Editing a minibinder against an archaeal C2H2-type protein

The starting design is a three-helix minibinder of 68 residues, set against a C2H2-type domain-containing protein from Nitrososphaerota. The target sequence may be just one domain of that protein.

Target: MELIRIRLNWRENATRLAAKLMERLAPLAIMPVIKHSEIVLDDTSAAEKPQLNQLYNLIPTLLRESGISYRSIRVFRDRIEVDDRKPARLSAEPELFICPHCGFVTPYEEEYWNHVKIHYIGF

Starting design: SIMDIVKRYKNIALKLAKKSPEYFNFPIRAFEHLKEYSENDPDYKSMMNLTLLGFKIIIAIARKLEAQ

Structure prediction before any mutation:
């Protein structure tokens, strides 16, 4: 039971890429899991397992969409290694929380969670 | 609490996904992963947000299937 891993140099880049992977892979019941600067693809719920060649072809697109600069991508038996560059906004990054229901944006995690709860009540 | 919100999303996803084994198991697995993080782990917040995104996607798919 080997899970595919996608290894990056920078945790912030791994977080951004994982969000894009979730958008593409959750419809297939494949869950990206963040472990520091590594993304583990939990495919235990999926009817079809992800293939390394499909991921290799997909990842450059997702890196560009995420604004992640990289030098190379290497494929191994059970992982993909991205040689990403330091994120441009690492030291100045505001951690913005964006409501998936209405686009509400806040830099404060507690405010974000309280806001998301409102949509739940409104159902 | 924030975890209460995550549990509510999980339960909605599970209820809507009953007809598909892969979508039924996905929310269960997602929640089990969150339990592995401590509150002080810098990945915890990122994983909570990522998990909520995943639940939103599963809920949207299940609702489209129900409407057919």
């Amino acid at each position: 039971m080997e899970l595919i891993r996608i290894r990056l140099n920078w945790r912030e880049n791994a977080t951004r890429l994982a969000a894009k992977l979730m958008e593409r892979l959750a419809p297939l019941a494949i869950m990206p899991v963040i472990k520091h600067s590594e993304i583990v693809l939990d495919d235990t719920s999926a009817a079809e397992k992800p293939q390394l060649n499909q991921l290799y072809n997909l990842i450059p697109t997702l890196l560009r969409e995420s604004g992640i600069s990289y030098r190379s991508i290497r494929v191994f038996r059970d992982r993909i290694e991205v040689d990403d560059r330091k994120p441009a906004r690492l030291s100045a990054e505001p951690e913005l929380f964006i409501c998936p229901h209405c686009g509400f944006v806040t830099p404060y995690e507690e405010e974000y969670w309280n806001h998301v709860k409102i949509h739940y009540i409104g159902f | 609490s924030i975890m209460d919100i995550v549990k509510r999303y999980k339960n909605i996803a599970l209820k809507l996904a009953k007809k598909s084994p892969e979508y039924f198991n996905f929310p269960i697995r997602a929640f089990e992963h969150l339990k592995e993080y401590s509150e002080n782990d810098p990945d915890y917040k990122s994983m909570m947000n990522l998990t909520l995104l995943g639940f939103k996607i599963i809920i949207a798919i299940a609702r489209k299937l129900e409407a057919q």

The binder's second and third helices lie across a target helix bearing Met22 and a strand running from Met31 to Lys35. Its first helix leans on the target's Trp113, Val116 and Tyr120. Every structure and outcome here comes from prediction, with nothing measured in a lab. Each trial edits the best design so far, called the incumbent, and is compared with it.

What does D43T+K56R+I61F do in the third helix? The variant scores far below the incumbent, and its position on the target becomes uncertain. Binder Asp43 had formed a salt bridge with target Arg11 and a hydrogen bond to the His36 backbone. Neutral threonine cannot replace that charge, though the other edits may contribute.

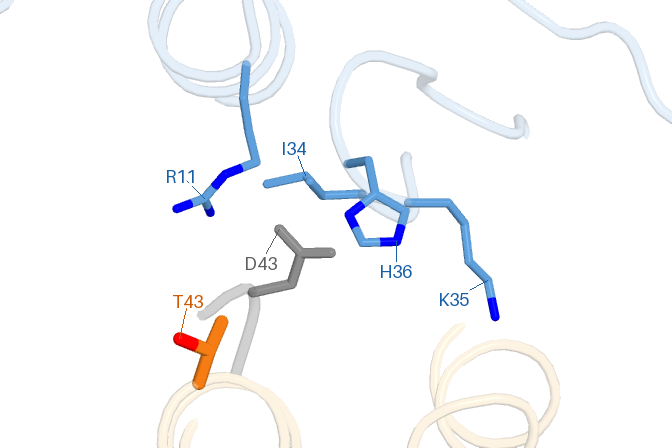
D43T near target Arg11 and His36, on the earlier pose, with the old side chain gray, the new one orange and target residues blue. In every panel, a dashed line is a polar contact in that particular model; some don't hold up in repeat predictions, and the text doesn't count them.

How does I2M+D43W+K45Y fare? It is expected to be a much weaker binder, with no reliable placement. Bulky aromatics replace binder Asp43, the partner of target Arg11, and binder Lys45, which lay against target Phe97 and Glu109. Lost charges and crowding are both plausible causes.

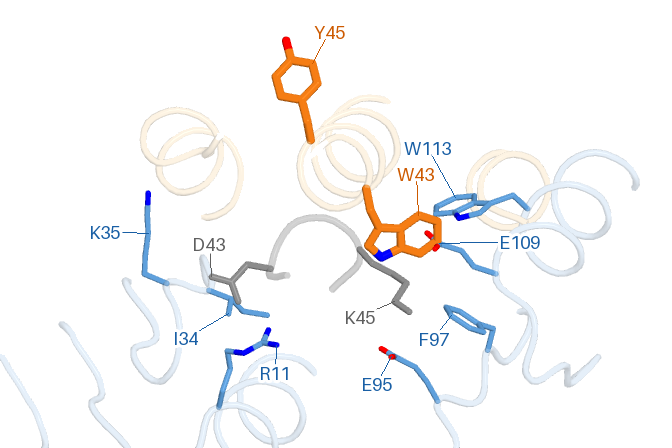
D43W and K45Y on the earlier pose, near target Arg11, Phe97 and Glu109.

What about I5L+L53T+G54N, in the first and third helices? This scores far below the incumbent. The binder moves, its residue 5 leaves target Trp113, and its Thr53 keeps target Met22 but loses Ala19. Its new Asn54 also meets Met22, so polar groups now face a greasy side chain, probably a poor match.

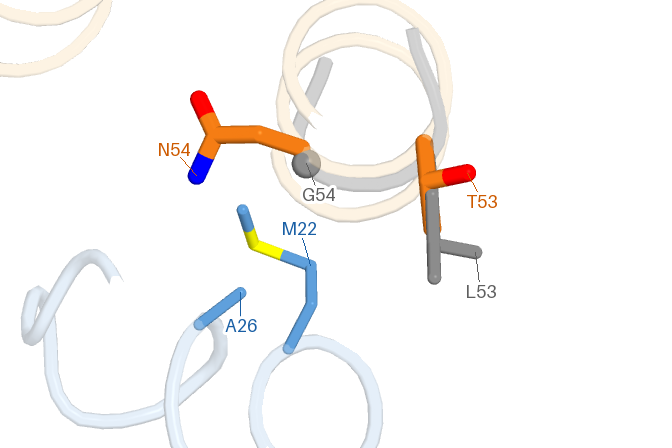
L53T and G54N near target Met22 and Ala26, with the old binder laid onto the new pose.

Do the conservative edits I2V+Y37F+M47L matter? The result is expected to be a far weaker binder. Without a hydroxyl, binder Phe37 loses the hydrogen bond to the target's Ile34 backbone and rests against Lys35. As the binder shifts, its Leu47 keeps target Val33 but not Ile34, and its Val2 leaves target Trp113.

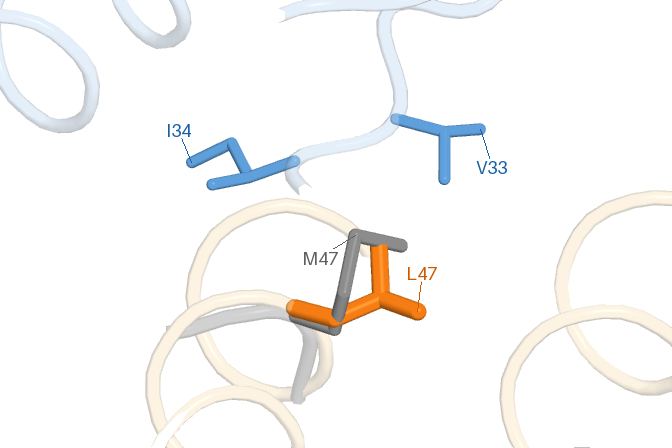
M47L beside target Val33 and Ile34, with the old binder laid onto the new pose.

Where does Y9Q+Y23L+E36F lead? It scores far below the incumbent. Binder Tyr9 had touched target His101 and Val116, and binder Tyr23 had hydrogen-bonded to the target's Pro27 backbone. None of the new residues holds a lasting contact, and the repositioned binder also loses the hydrogen bonds from its His33 and Tyr37.

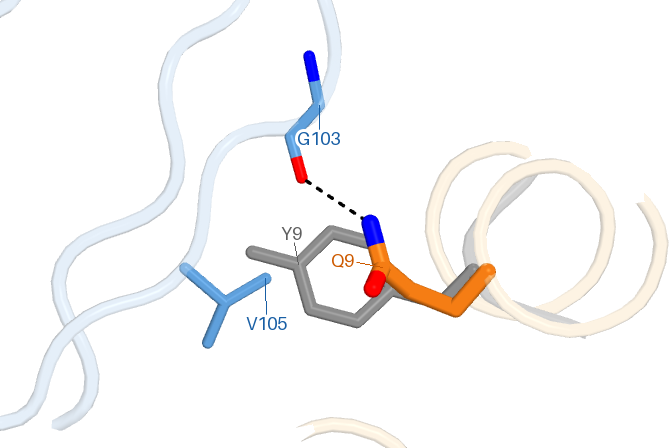
Y9Q with target Gly103 and Val105, the old binder laid onto the new pose.

What happens with D4E+A30S+L53K, one edit per helix? The variant is expected to be a stronger binder and becomes the incumbent. Binder Lys53 keeps leucine's contacts with target Ala19 and Met22 and adds a salt bridge to Glu23. Lysine's hydrocarbon stem and charged tip suit such a mixed surface, a likely but unisolated source of the gain. Binder Ser30 still meets target Met31, while binder Glu4 has no consistent partner.

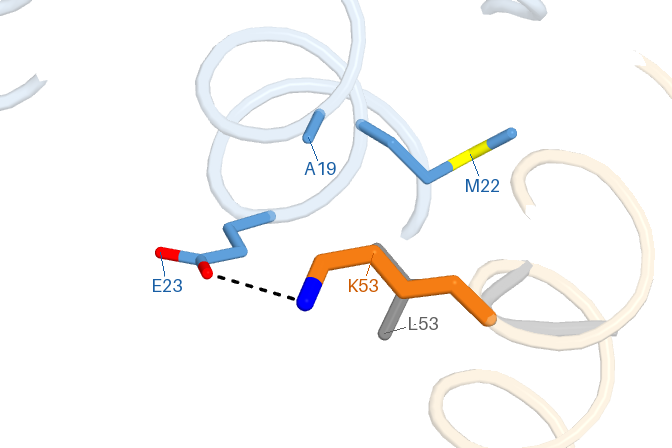
L53K beside target Ala19, Met22 and Glu23.

How do the smaller side chains of Y23N+L50V+I58V perform? They score far below the new incumbent. Binder Asn23 loses the hold on target Pro27 and only grazes Ala29. Binder Val50 gains target Ala19 but no longer reaches Pro32 or Ile34, suggesting that leucine's length helps span helix and strand.

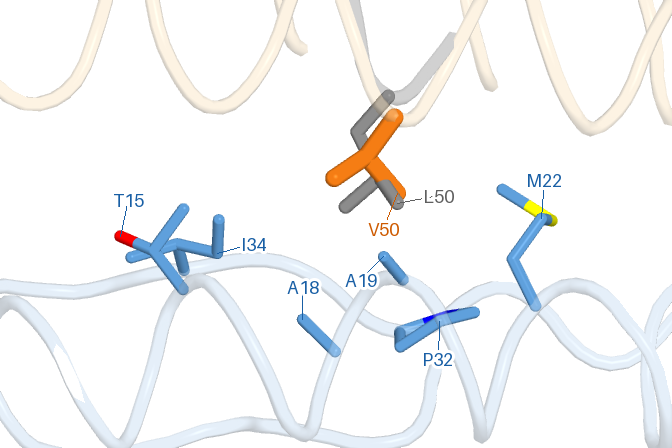
L50V among target Ala18, Met22, Pro32 and Ile34, with the old binder laid onto the new pose.

What follows from S30A+H33Y+K53L? A much weaker binder is expected, and its placement is unresolved. Reverting binder residue 53 gives up the bridge to target Glu23. Yet the starting design docked with Ala30 and Leu53, so suspicion also falls on Tyr33, which replaces a smaller histidine hydrogen-bonded to target Asp42.

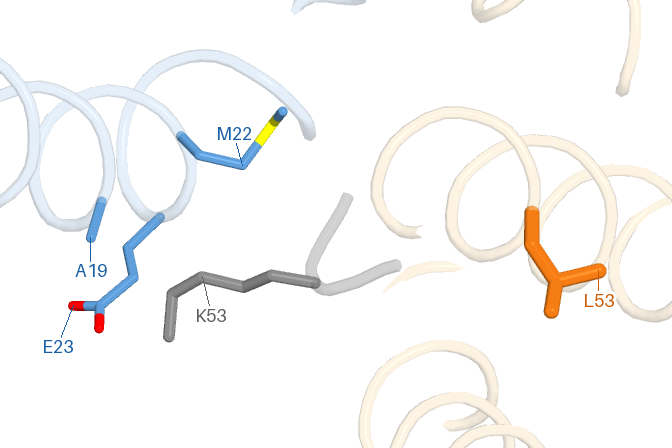
K53L on the earlier pose, beside target Ala19, Met22 and Glu23.

Is there room for the rings of R29Y+S30Y+D43H? The variant scores far below the incumbent and finds no dependable position. It removes the binder's salt bridges to target Asp42 and Arg11, and tyrosine may be too large for the spot where binder Ser30 met target Met31.

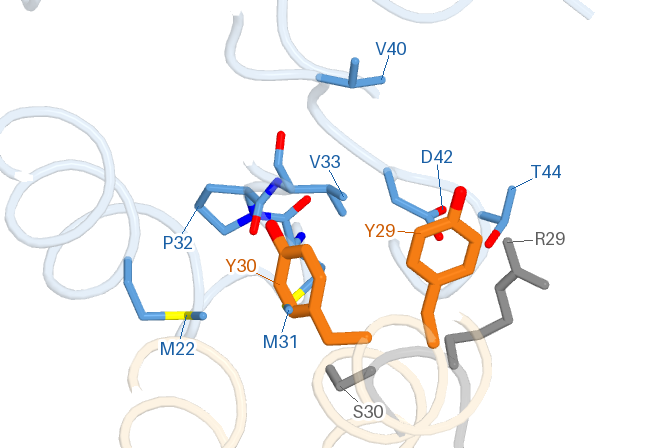
S30Y and R29Y on the earlier pose, near target Met31, Asp42 and Thr44.

What comes of E22D+Y23V+I58L? It is expected to be a far weaker binder. Binder Asp22 and Val23, both shorter than before, lose target Ala47 and Pro27 respectively, and valine has no hydroxyl to offer the backbone. Binder Leu58 merely brushes target Ala26 and Pro27.

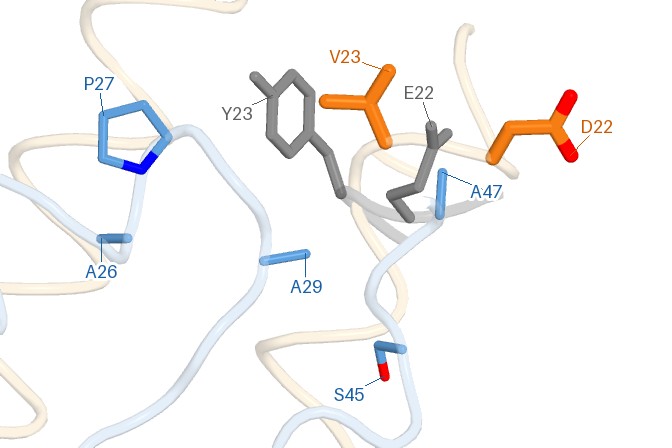
Y23V and E22D near target Pro27, Ala29 and Ala47.

And E22Q+R29H+L50F? This scores far below the incumbent, with no trustworthy arrangement of the chains. Histidine gives up binder Arg29's dependable charge opposite target Asp42, while phenylalanine may crowd the space binder Leu50 filled among target Ala18, Met22 and Ile34.

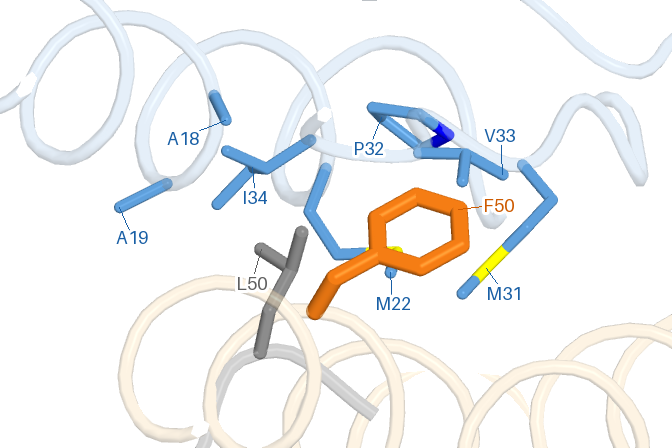
L50F on the earlier pose, among target Ala18, Met22 and Ile34.

What is the effect of F24L+P27V+A62V, in the second and third helices? The variant scores above the incumbent and takes its place. None of these residues consistently touches the target, before or after, so their contacts do not explain the gain. Nearby, binder Asn25 and the Phe26 backbone gain hydrogen bonds to target Ser45, while binder Glu36 loses a salt bridge to target Lys35. Removing a proline may let the second helix settle more regularly.

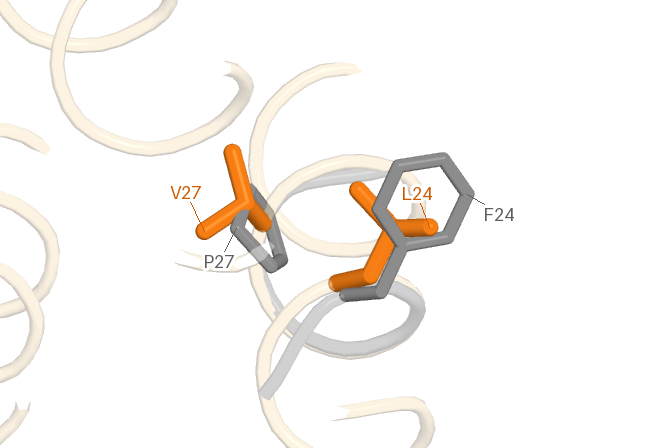
F24L and P27V, with no target residue close enough to draw.

How does the branched set D43V+M47I+I58V compare? It is expected to be a much weaker binder, and cannot be placed with confidence. Valine offers target Arg11 no charge, and isoleucine may fit target Val33 and Ile34 less well than the binder's flexible Met47.

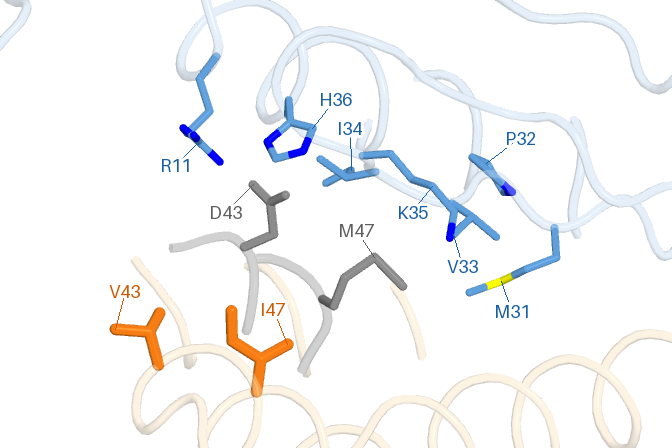
D43V and M47I on the earlier pose, near target Arg11, Val33 and Ile34.

What does F26N+M47R+K53W bring? It scores far below the incumbent and has no settled pose. Binder Phe26 had covered target Met22, Ala26 and Ala29 through Met31, a nonpolar patch that asparagine probably fills poorly. Binder Arg47 also puts charge where methionine met nonpolar residues, and Trp53 cannot form the bridge to target Glu23.

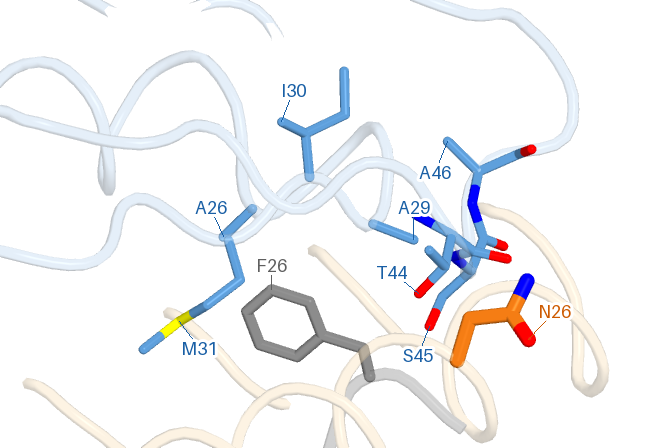
F26N on the earlier pose, near target Ala26, Ala29, Ile30 and Met31.

What of F26W+R29H+H33L, all in the second helix? It scores about level with the incumbent, which stays. Binder Trp26 keeps phenylalanine's contacts and adds a hydrogen bond to the target's Ile30 backbone. Binder His29 trades a salt bridge for a hydrogen bond to target Asp42 and keeps Thr44, while binder Leu33 touches Asp42 without bonding. Gains and losses may cancel, and R29H is evidently tolerable in this company.

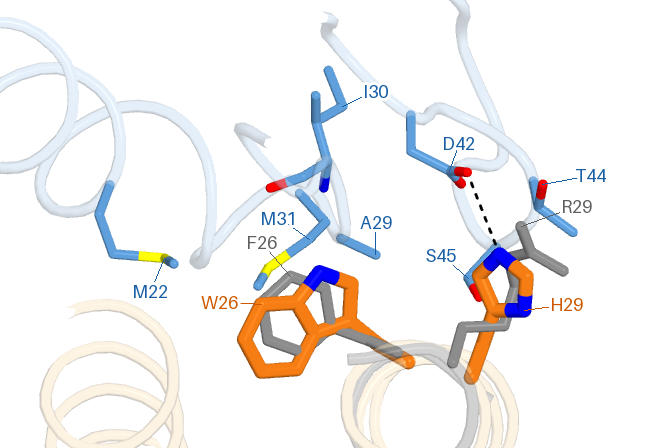
F26W and R29H near target Ile30, Met31, Asp42 and Thr44.

What does trimming by D43G+L50G+I61V do? A far weaker binder is expected, with its docking left in doubt. The glycines remove the side chains that met target Arg11 and Met22, and may also loosen the third helix. Binder residue 61, which lay against target Pro27, shrinks too.

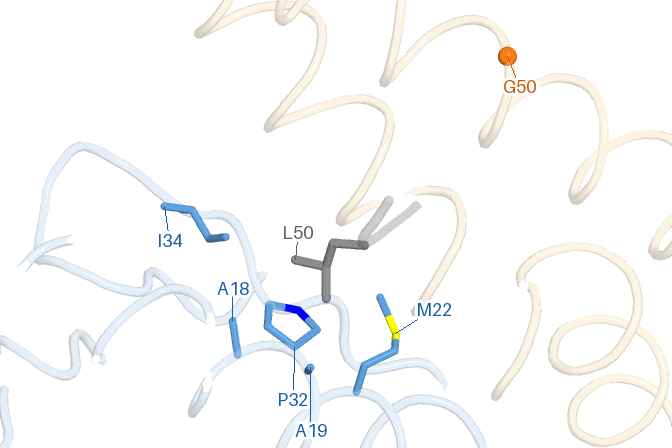
L50G on the earlier pose, near target Ala18, Met22 and Ile34.

How does F26Y+P42Y+I57M turn out? It scores far below the incumbent, with no clear binding position. Binder Tyr26 may bury a hydroxyl unfavorably, since size alone is a poor explanation when tryptophan fits. The loop's Pro42, beside target Arg11, and binder Ile57, against target Met22 and Ala26, also change, so the cause stays open.

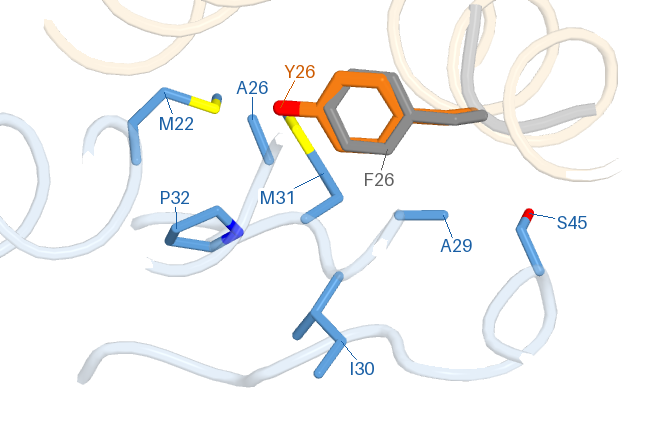
F26Y on the earlier pose, near target Met22, Ala26 and Met31.

The best design overall carries D4E+A30S+L53K and F24L+P27V+A62V. It is expected to be a much stronger binder than the starting design, and its predicted interface is confident. That interface is built from the second and third helices and their connecting loop, without the first helix's original contacts.

Final design: SIMEIVKRYKNIALKLAKKSPEYLNFVIRSFEHLKEYSENDPDYKSMMNLTLKGFKIIIAIVRKLEAQ

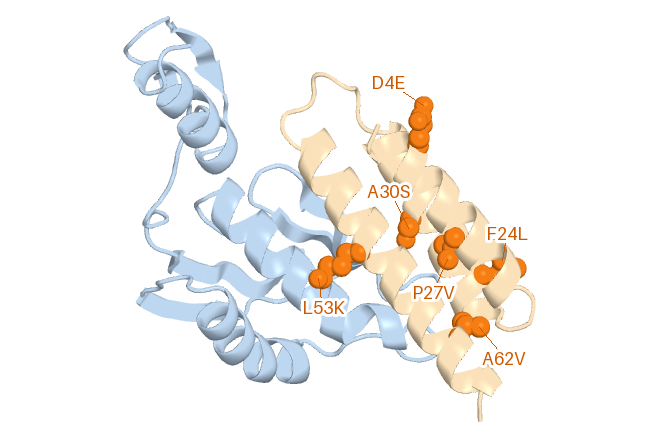
The final complex, target pale blue and binder pale orange, with side chains that differ from the start as orange spheres.

The predictions favor nonpolar cover over the target's Met22, Ala26, Met31, Val33 and Ile34. On the binder, that means phenylalanine or possibly tryptophan at 26, methionine at 47, leucine at 50 and isoleucine at 57, with a small residue at 30. Around this core they favor matched polar partners: Asp43 for target Arg11, Lys53 for target Glu23, and Arg29 and His33 for target Asp42, though that last pair has some latitude. Binder Tyr23 and Tyr37 supply hydrogen bonds to the target's backbone, and the favored second helix lacks proline at 27.

Because edits came in groups, these preferences are inferences. The predictions argue against replacing the binder's Asp43 or either of those tyrosines, shrinking or enlarging Leu50, and crowding positions 30 and 33 with tyrosine.